Reshaping a minibinder against a molybdopterin synthase subunit

The starting design was a helical minibinder of 77 residues, set with its second and third helices against the molybdopterin synthase sulfur carrier subunit from Burkholderiales. All structures and binding effects described here were predicted by computation, not measured in experiments.

Target sequence: MQVNLRFFASLREALGAQRQLELPEGATVAQARQTLIDLGDPYASVLAADRAVRAALNQQVCEGGAILSHGDELAFFPPVTGG

Starting binder sequence: DEFLKRAKKLLKRAKKASGSKRALIIIELLEELIEEYRKYGESNEKRRREIMDMFEFIAILFEGFERREEEERKRNQ

Predicted starting complex, target first:
């Protein structure tokens, strides 16, 4: 399945504004983040598991356990005050 | 300042809808963003652009929230 990724603020500067990502059916937001990390830099360093990154699925703030569907919009953004 | 006017206006709208957990999240994000702008936005052009980009995203989140609340309100009335 394919999801539409968006990146905001410092993530946008590092990773670009948007891209698509192919994922197994039933993948979670956390699995999407790990798939990006597995592509290597700049994703691996920017999205590393120990970095504070927040997500929103289809315009709703979500946690890593949220399930993705084909055509979903998944946004990653940094914490507002941590930056 | 154009950003502060827009952000405060959206914050007032979100506070009027504060009976929902989603509205509370939006309120928290907006309050943090306004504070970040006051600390860094005027003195750091790159940070200001990041803050403005984040605001556009938060506005999108709130628009989605308003659409869902309107649908629930109609069903309850």
């Amino acid at each position: 399945m394919q999801v539409n990724l968006r990146f905001f603020a410092s993530l946008r500067e590092a990773l670009g504004a948007q891209r698509q990502l192919e994922l197994p059916e039933g993948a979670t937001v956390a699995q999407a983040r790990q798939t990006l990390i597995d592509l290597g830099d700049p994703y691996a360093s920017v999205l590393a598991a120990d970095r504070a990154v927040r997500a929103a699925l289809n315009q709703q703030v979500c946690e890593g356990g949220a399930i993705l569907s084909h055509g979903d919009e998944l946004a990653f953004f940094p914490p507002v005050t941590g930056g | 300042d154009e950003f502060l006017k827009r952000a405060k206006k959206l914050l007032k709208r979100a506070k009027k809808a504060s009976g929902s957990k989603r509205a509370l999240i939006i309120i928290e994000l907006l309050e943090e963003l306004i504070e970040e702008y006051r600390k860094y936005g005027e003195s750091n052009e790159k940070r200001r652009r990041e803050i403005m980009d984040m605001f556009e995203f938060i506005a999108i989140l709130f628009e989605g929230f308003e659409r869902r609340e309107e649908e629930e309100r109609k069903r309850n009335q």

On binder helix 3, Met54 and Phe57 covered a hydrophobic patch formed by target Phe8, Ala75, Phe77 and Val80, while Asp53 paired with target Arg12. Helix 2 ran from target Gln60 and Val61 to target Val80. Each round mutated the best design so far, called the reference, and was judged against it.

Round 1 changed Arg22 to Asp on helix 2, where the arginine had rested against target Gln60. Scoring the mutation suggested much better binding. Asp22 kept that contact and added a hydrogen bond to it, and binder Arg68 also settled against target Gln60. The short carboxylate probably suited the glutamine's amide better. This variant became the reference.

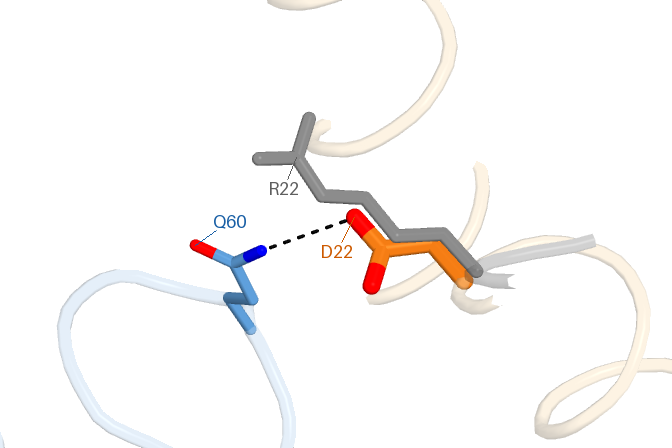
Arg22 to Asp beside target Gln60, with the old side chain in gray, the new one in orange and target residues in blue. The close-ups each come from a single predicted structure, whose polar contacts are dashed; the text counts only contacts that most of the models share.

Round 2 combined Glu50 to Gln with Met54 to Asp on helix 3. Glu50 had touched target Ala9 and Ser10, and Met54 target Phe77 and Val80. With both mutations, the binder was predicted to hold the target far less firmly. It shifted, Asp54 formed salt bridges with target Arg6 and Arg12, and binder Asp22 and Asp53 lost their hydrogen bonds. A charge on the hydrophobic patch may have driven the move.

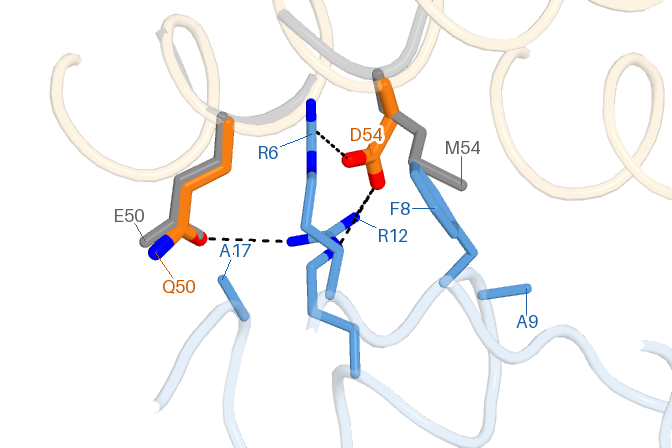
Met54 to Asp and Glu50 to Gln near target Arg6, Phe8 and Arg12, with the old binder overlaid on the new pose.

Round 3 paired Glu50 to Gln with Phe57 to Glu, replacing a ring that lay against target Phe8, Ala56, Ala75 and Phe77. Predicted engagement of the target waned sharply. The variant could not be placed reliably, plausibly because burying a carboxylate among nonpolar groups is costly.

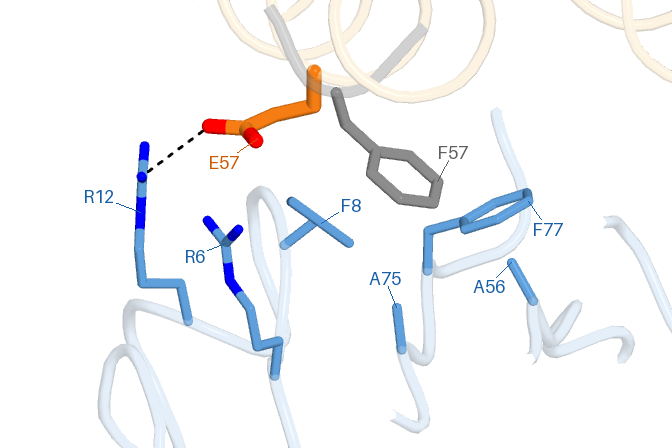
Phe57 to Glu among target Phe8, Ala56, Ala75 and Phe77.

Round 4 introduced Asp22 to Tyr, Glu32 to Ser and Asp53 to Gln. The old residues had respectively contacted target Gln60, target Val80 and Thr81, and target Ala9 and Arg12. In the model, this variant performed far worse than the reference and had no dependable placement. Losing the Asp53 salt bridge may have contributed, but no mutation could be singled out.

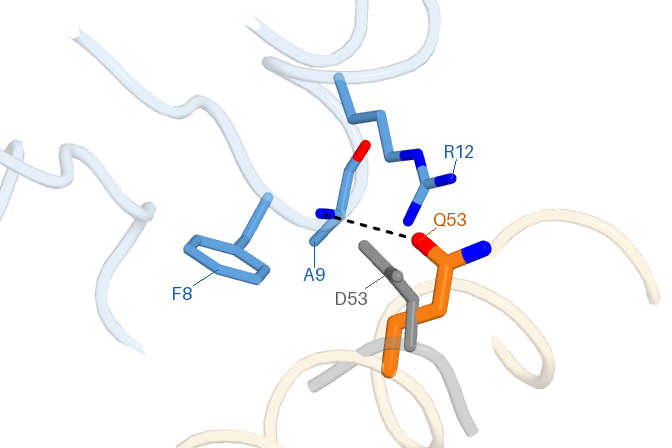
Asp53 to Gln beside target Phe8, Ala9 and Arg12.

Round 5 tried Asp22 to Met and Phe57 to His, altering the partner of target Gln60 and the ring over the hydrophobic patch. Scoring suggested much poorer binding. No trustworthy complex emerged, although methionine cannot reproduce aspartate's hydrogen bond and histidine may have been too polar for the patch.

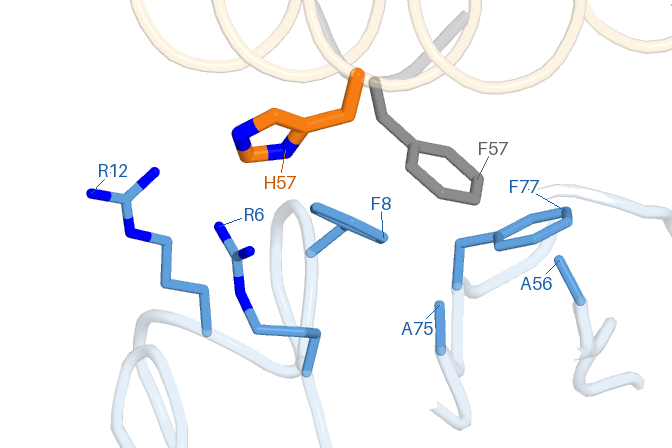
Phe57 to His near target Phe8, Ala75 and Phe77.

Round 6 changed Leu29 to Val on helix 2, where leucine had only grazed target Arg54 and Val80. With valine, the binder was expected to hold the target much less firmly. Val29 grazed the same residues. Elsewhere, binder Glu28 gained a salt bridge with target Arg54, and binder Arg67 lost its hydrogen bond to target Gln59. These contacts did not readily explain so large a drop.

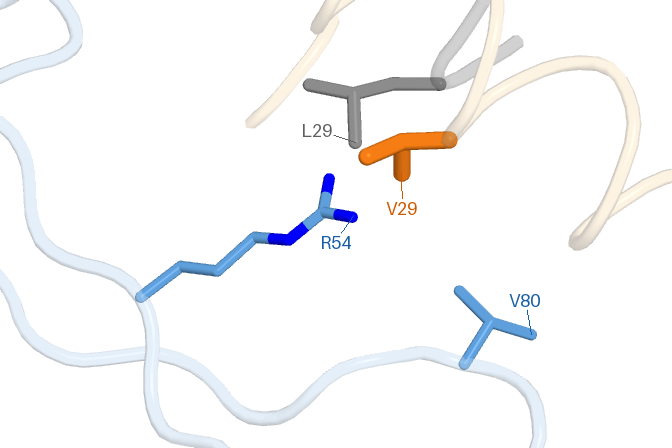
Leu29 to Val facing target Arg54 and Val80.

Round 7 combined Leu29 to Phe with Glu32 to Leu, whose glutamate had leaned on target Val80 and Thr81. Modelled engagement fell steeply, and the binder's position became uncertain. Crowding by the ring or loss of the polar glutamate could have been responsible.

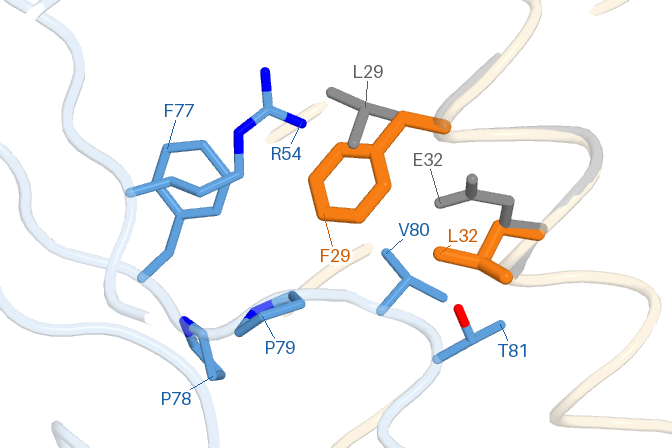
Leu29 to Phe and Glu32 to Leu near target Arg54, Phe77, Val80 and Thr81, with the variant overlaid on the earlier pose.

Round 8 joined Glu50 to Gln with Met54 to Leu. Glu50 had started out near the like charge of target Glu13, and Met54 lay on target Phe77 and Val80. The variant was predicted to perform better than the reference. Gln50 hydrogen-bonded to target Glu13, while Leu54 kept the methionine's contacts and added target Ala9. Relieved repulsion and a closer nonpolar fit may both have helped, and both mutations were carried forward.

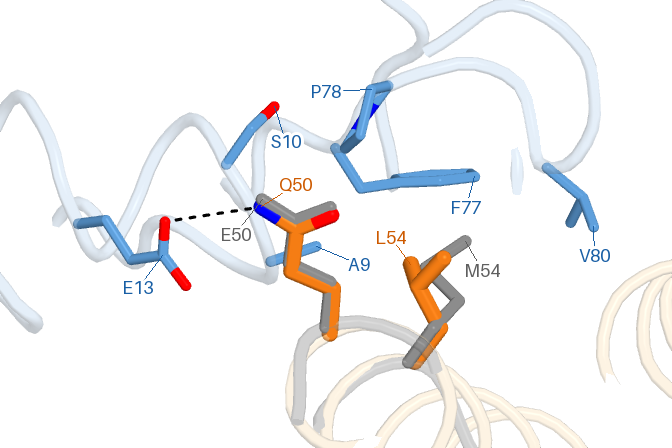
Met54 to Leu and Glu50 to Gln with target Ala9, Glu13, Phe77 and Val80.

Round 9 made Glu36 to Asp on helix 2 and Arg47 to Met on helix 3. Glu36 had brushed target Val80 and Thr81, and Arg47 had hydrogen-bonded to the backbone of target Val80. Scoring the pair suggested much weaker binding. Asp36 bonded to the backbone of target Thr81 and Met47 touched the same residue, apparently a poor exchange for the arginine's bond.

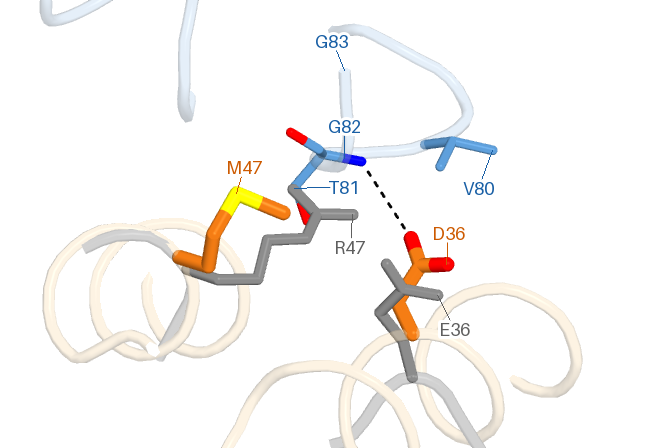
Glu36 to Asp and Arg47 to Met along target Val80, Thr81, Gly82 and Gly83.

Round 10 changed Arg67 to Ser on helix 3, where arginine had hydrogen-bonded to target Gln59. With serine, the modelled binder held the target less firmly. Ser67 made no lasting contact, probably because it was too short to reach.

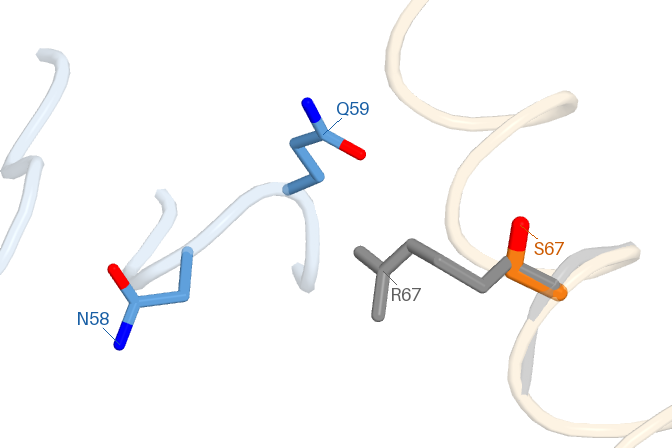
Arg67 to Ser near target Asn58 and Gln59.

Round 11 changed Ile60 to Glu on helix 3, where isoleucine had sat against target Gln59. Predicted engagement intensified. Glu60 formed a salt bridge with target Arg6, which seemingly outweighed the nearby negative charge of target Glu73. The mutation joined the reference.

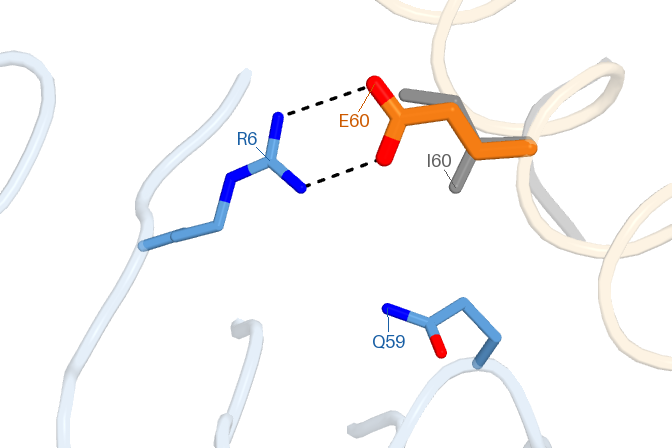
Ile60 to Glu with target Arg6 and Gln59.

Round 12 changed Gln50 to Phe. The glutamine had touched target Ala9 and Ser10 and bonded to target Glu13. The variant was computed to perform far worse than the reference. Phe50 lay against target Ala9, Pro78 and Val80, suggesting that extra nonpolar contact could not replace the hydrogen bond.

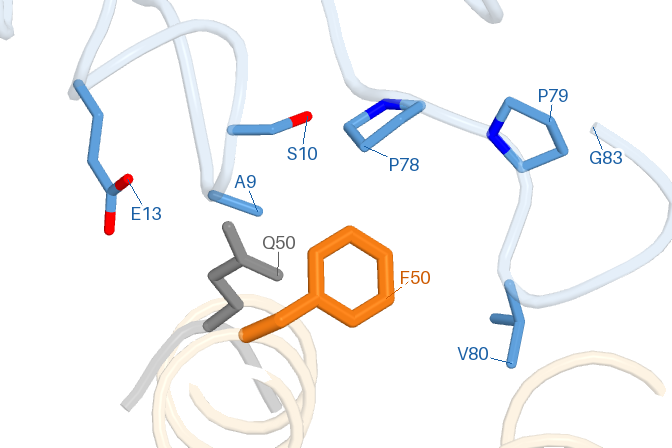
Gln50 to Phe among target Ala9, Ser10, Glu13, Pro78 and Val80.

Round 13 brought together Leu33 to Tyr, Leu61 to Phe and Arg68 to His. Leu33 had touched target Val80 and Leu61 target Gln59, whose backbone accepted a hydrogen bond from binder Arg68. Scoring pointed to far poorer binding, with no reliable arrangement of the complex. Bulkier rings or the loss of arginine's reach were possible causes.

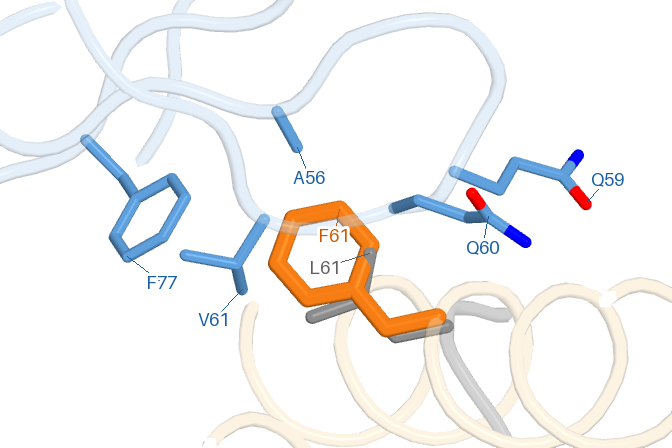
Leu61 to Phe near target Ala56, Gln59, Val61 and Phe77.

Round 14 returned Asp22 to Arg and changed Glu36 to Gly, replacing the hydrogen-bond partner of target Gln60 and a light contact with target Val80 and Thr81. The binder was predicted to grip the target far less firmly. Arg22 only skimmed target Gln60, Gly36 made no stable contact, and binder Arg47 lost its bond to the target backbone. The reversal probably undid the earlier gain, and glycine may also have loosened the helix.

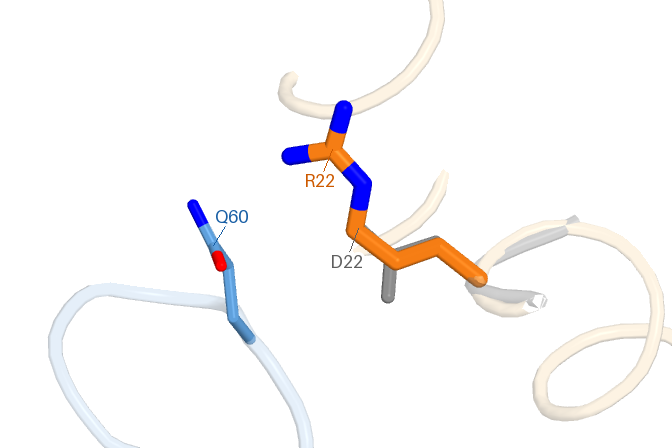
Asp22 to Arg beside target Gln60.

Round 15 changed Arg47 to Leu, at the residue bonded to the backbone of target Val80. Computed engagement waned. Leu47 found no steady partner, although binder Glu36 gained a bond to the backbone of target Gly82. Together with round 9, this suggested that the target's tail favored a long hydrogen-bond donor here.

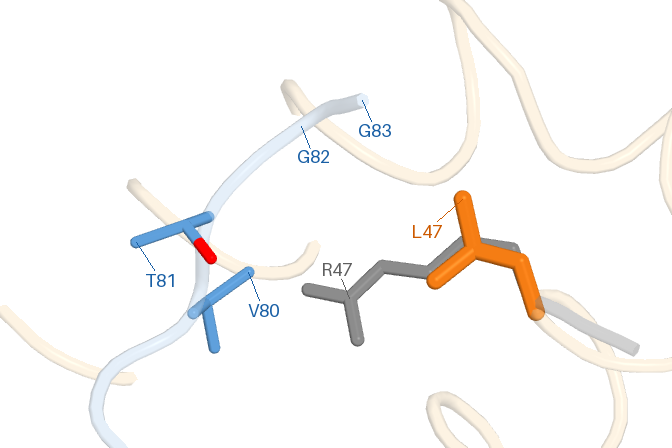
Arg47 to Leu along target Val80, Thr81, Gly82 and Gly83.

Round 16 changed Asp22 to Thr, again at the contact with target Gln60. In the prediction, the variant fared far worse than the reference. Thr22 had no consistent contact with the target, so polarity alone seemed insufficient without aspartate's shape or charge.

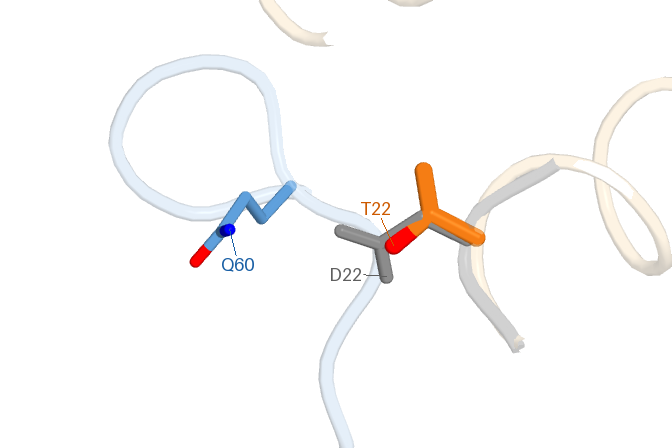
Asp22 to Thr beside target Gln60.

Round 17 combined Leu29 to Tyr, Glu36 to Asp and Arg68 to Ala. Leu29 and Glu36 had made glancing contacts around target Val80, while Arg68 had engaged target Gln59 and Gln60. Scoring suggested much poorer binding, and the placement was unresolved. Alanine could not keep the arginine's hydrogen bond, and tyrosine may have crowded the interface.

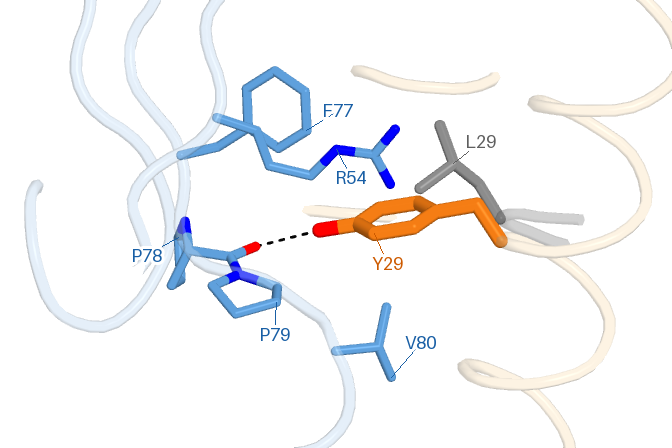
Leu29 to Tyr near target Arg54, Phe77 and Val80.

Round 18 changed Leu54 to Arg, where leucine had nestled among target Ala9, Phe77 and Val80. With arginine, the binder was expected to hold the target far less firmly, and no convincing complex was found. Alongside the aspartate of round 2, this implied that the patch tolerated neither charge.

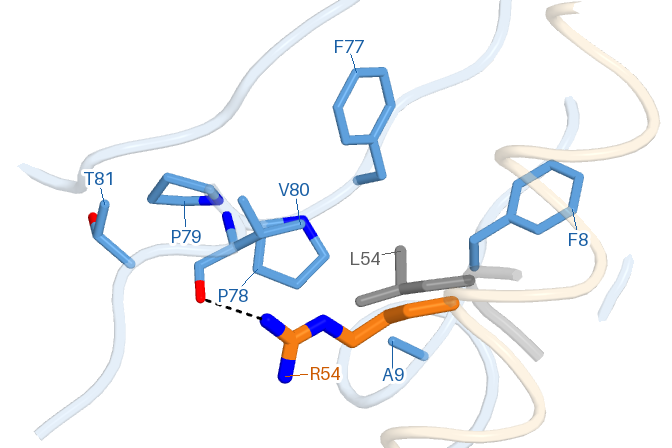
Leu54 to Arg among target Phe8, Ala9, Phe77 and Val80.

Round 19 introduced Glu28 to Lys on helix 2, with Phe57 to Leu and Ala59 to Ser on helix 3. Only Phe57 had steadily contacted the target, at its Phe8, Ala56, Ala75 and Phe77. Predicted engagement strengthened. Leu57 stayed against target Phe8 and Phe77, while Lys28 and Ser59 made no lasting contact. A ring thus appeared unnecessary at position 57, but the contacts did not explain the gain or reveal which mutation produced it. All three were kept.

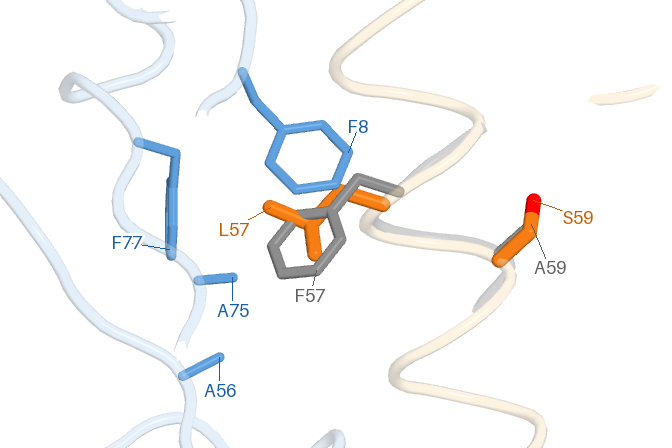
Phe57 to Leu and Ala59 to Ser with target Phe8, Ala56, Ala75 and Phe77.

The best design overall carried Asp22, Lys28, Gln50, Leu54, Leu57, Ser59 and Glu60, and was predicted to bind far better than the start, with a confidently modelled interface.

Final binder sequence: DEFLKRAKKLLKRAKKASGSKDALIIIKLLEELIEEYRKYGESNEKRRRQIMDLFELISELFEGFERREEEERKRNQ

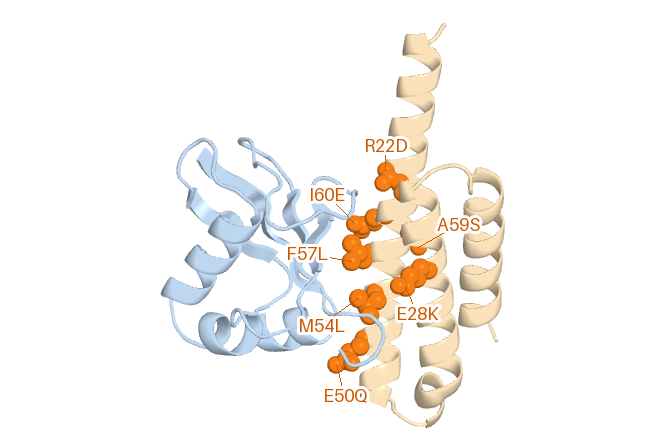
The whole final complex, with the target in pale blue, the binder in pale orange and side chains that differ from the start as orange spheres.

The predictions favored a nonpolar center, with leucines at binder positions 54 and 57 covering target Phe8, Phe77 and Val80. Around it they favored well-matched polar partners: Asp22 for target Gln60, Gln50 for target Glu13, Glu60 for target Arg6 and the retained Asp53 for target Arg12. Long arginines at binder positions 47 and 67 reached the backbone of target Val80 and target Gln59, respectively. Binder Arg68 also bonded to target Gln59, though it, like Asp53, was never mutated alone. The predictions argued against charged or polar residues in the center, nonpolar replacements for Arg47 or Gln50, and shortening Arg67. They also favored leaving binder Leu29 in place, however light its contact looked.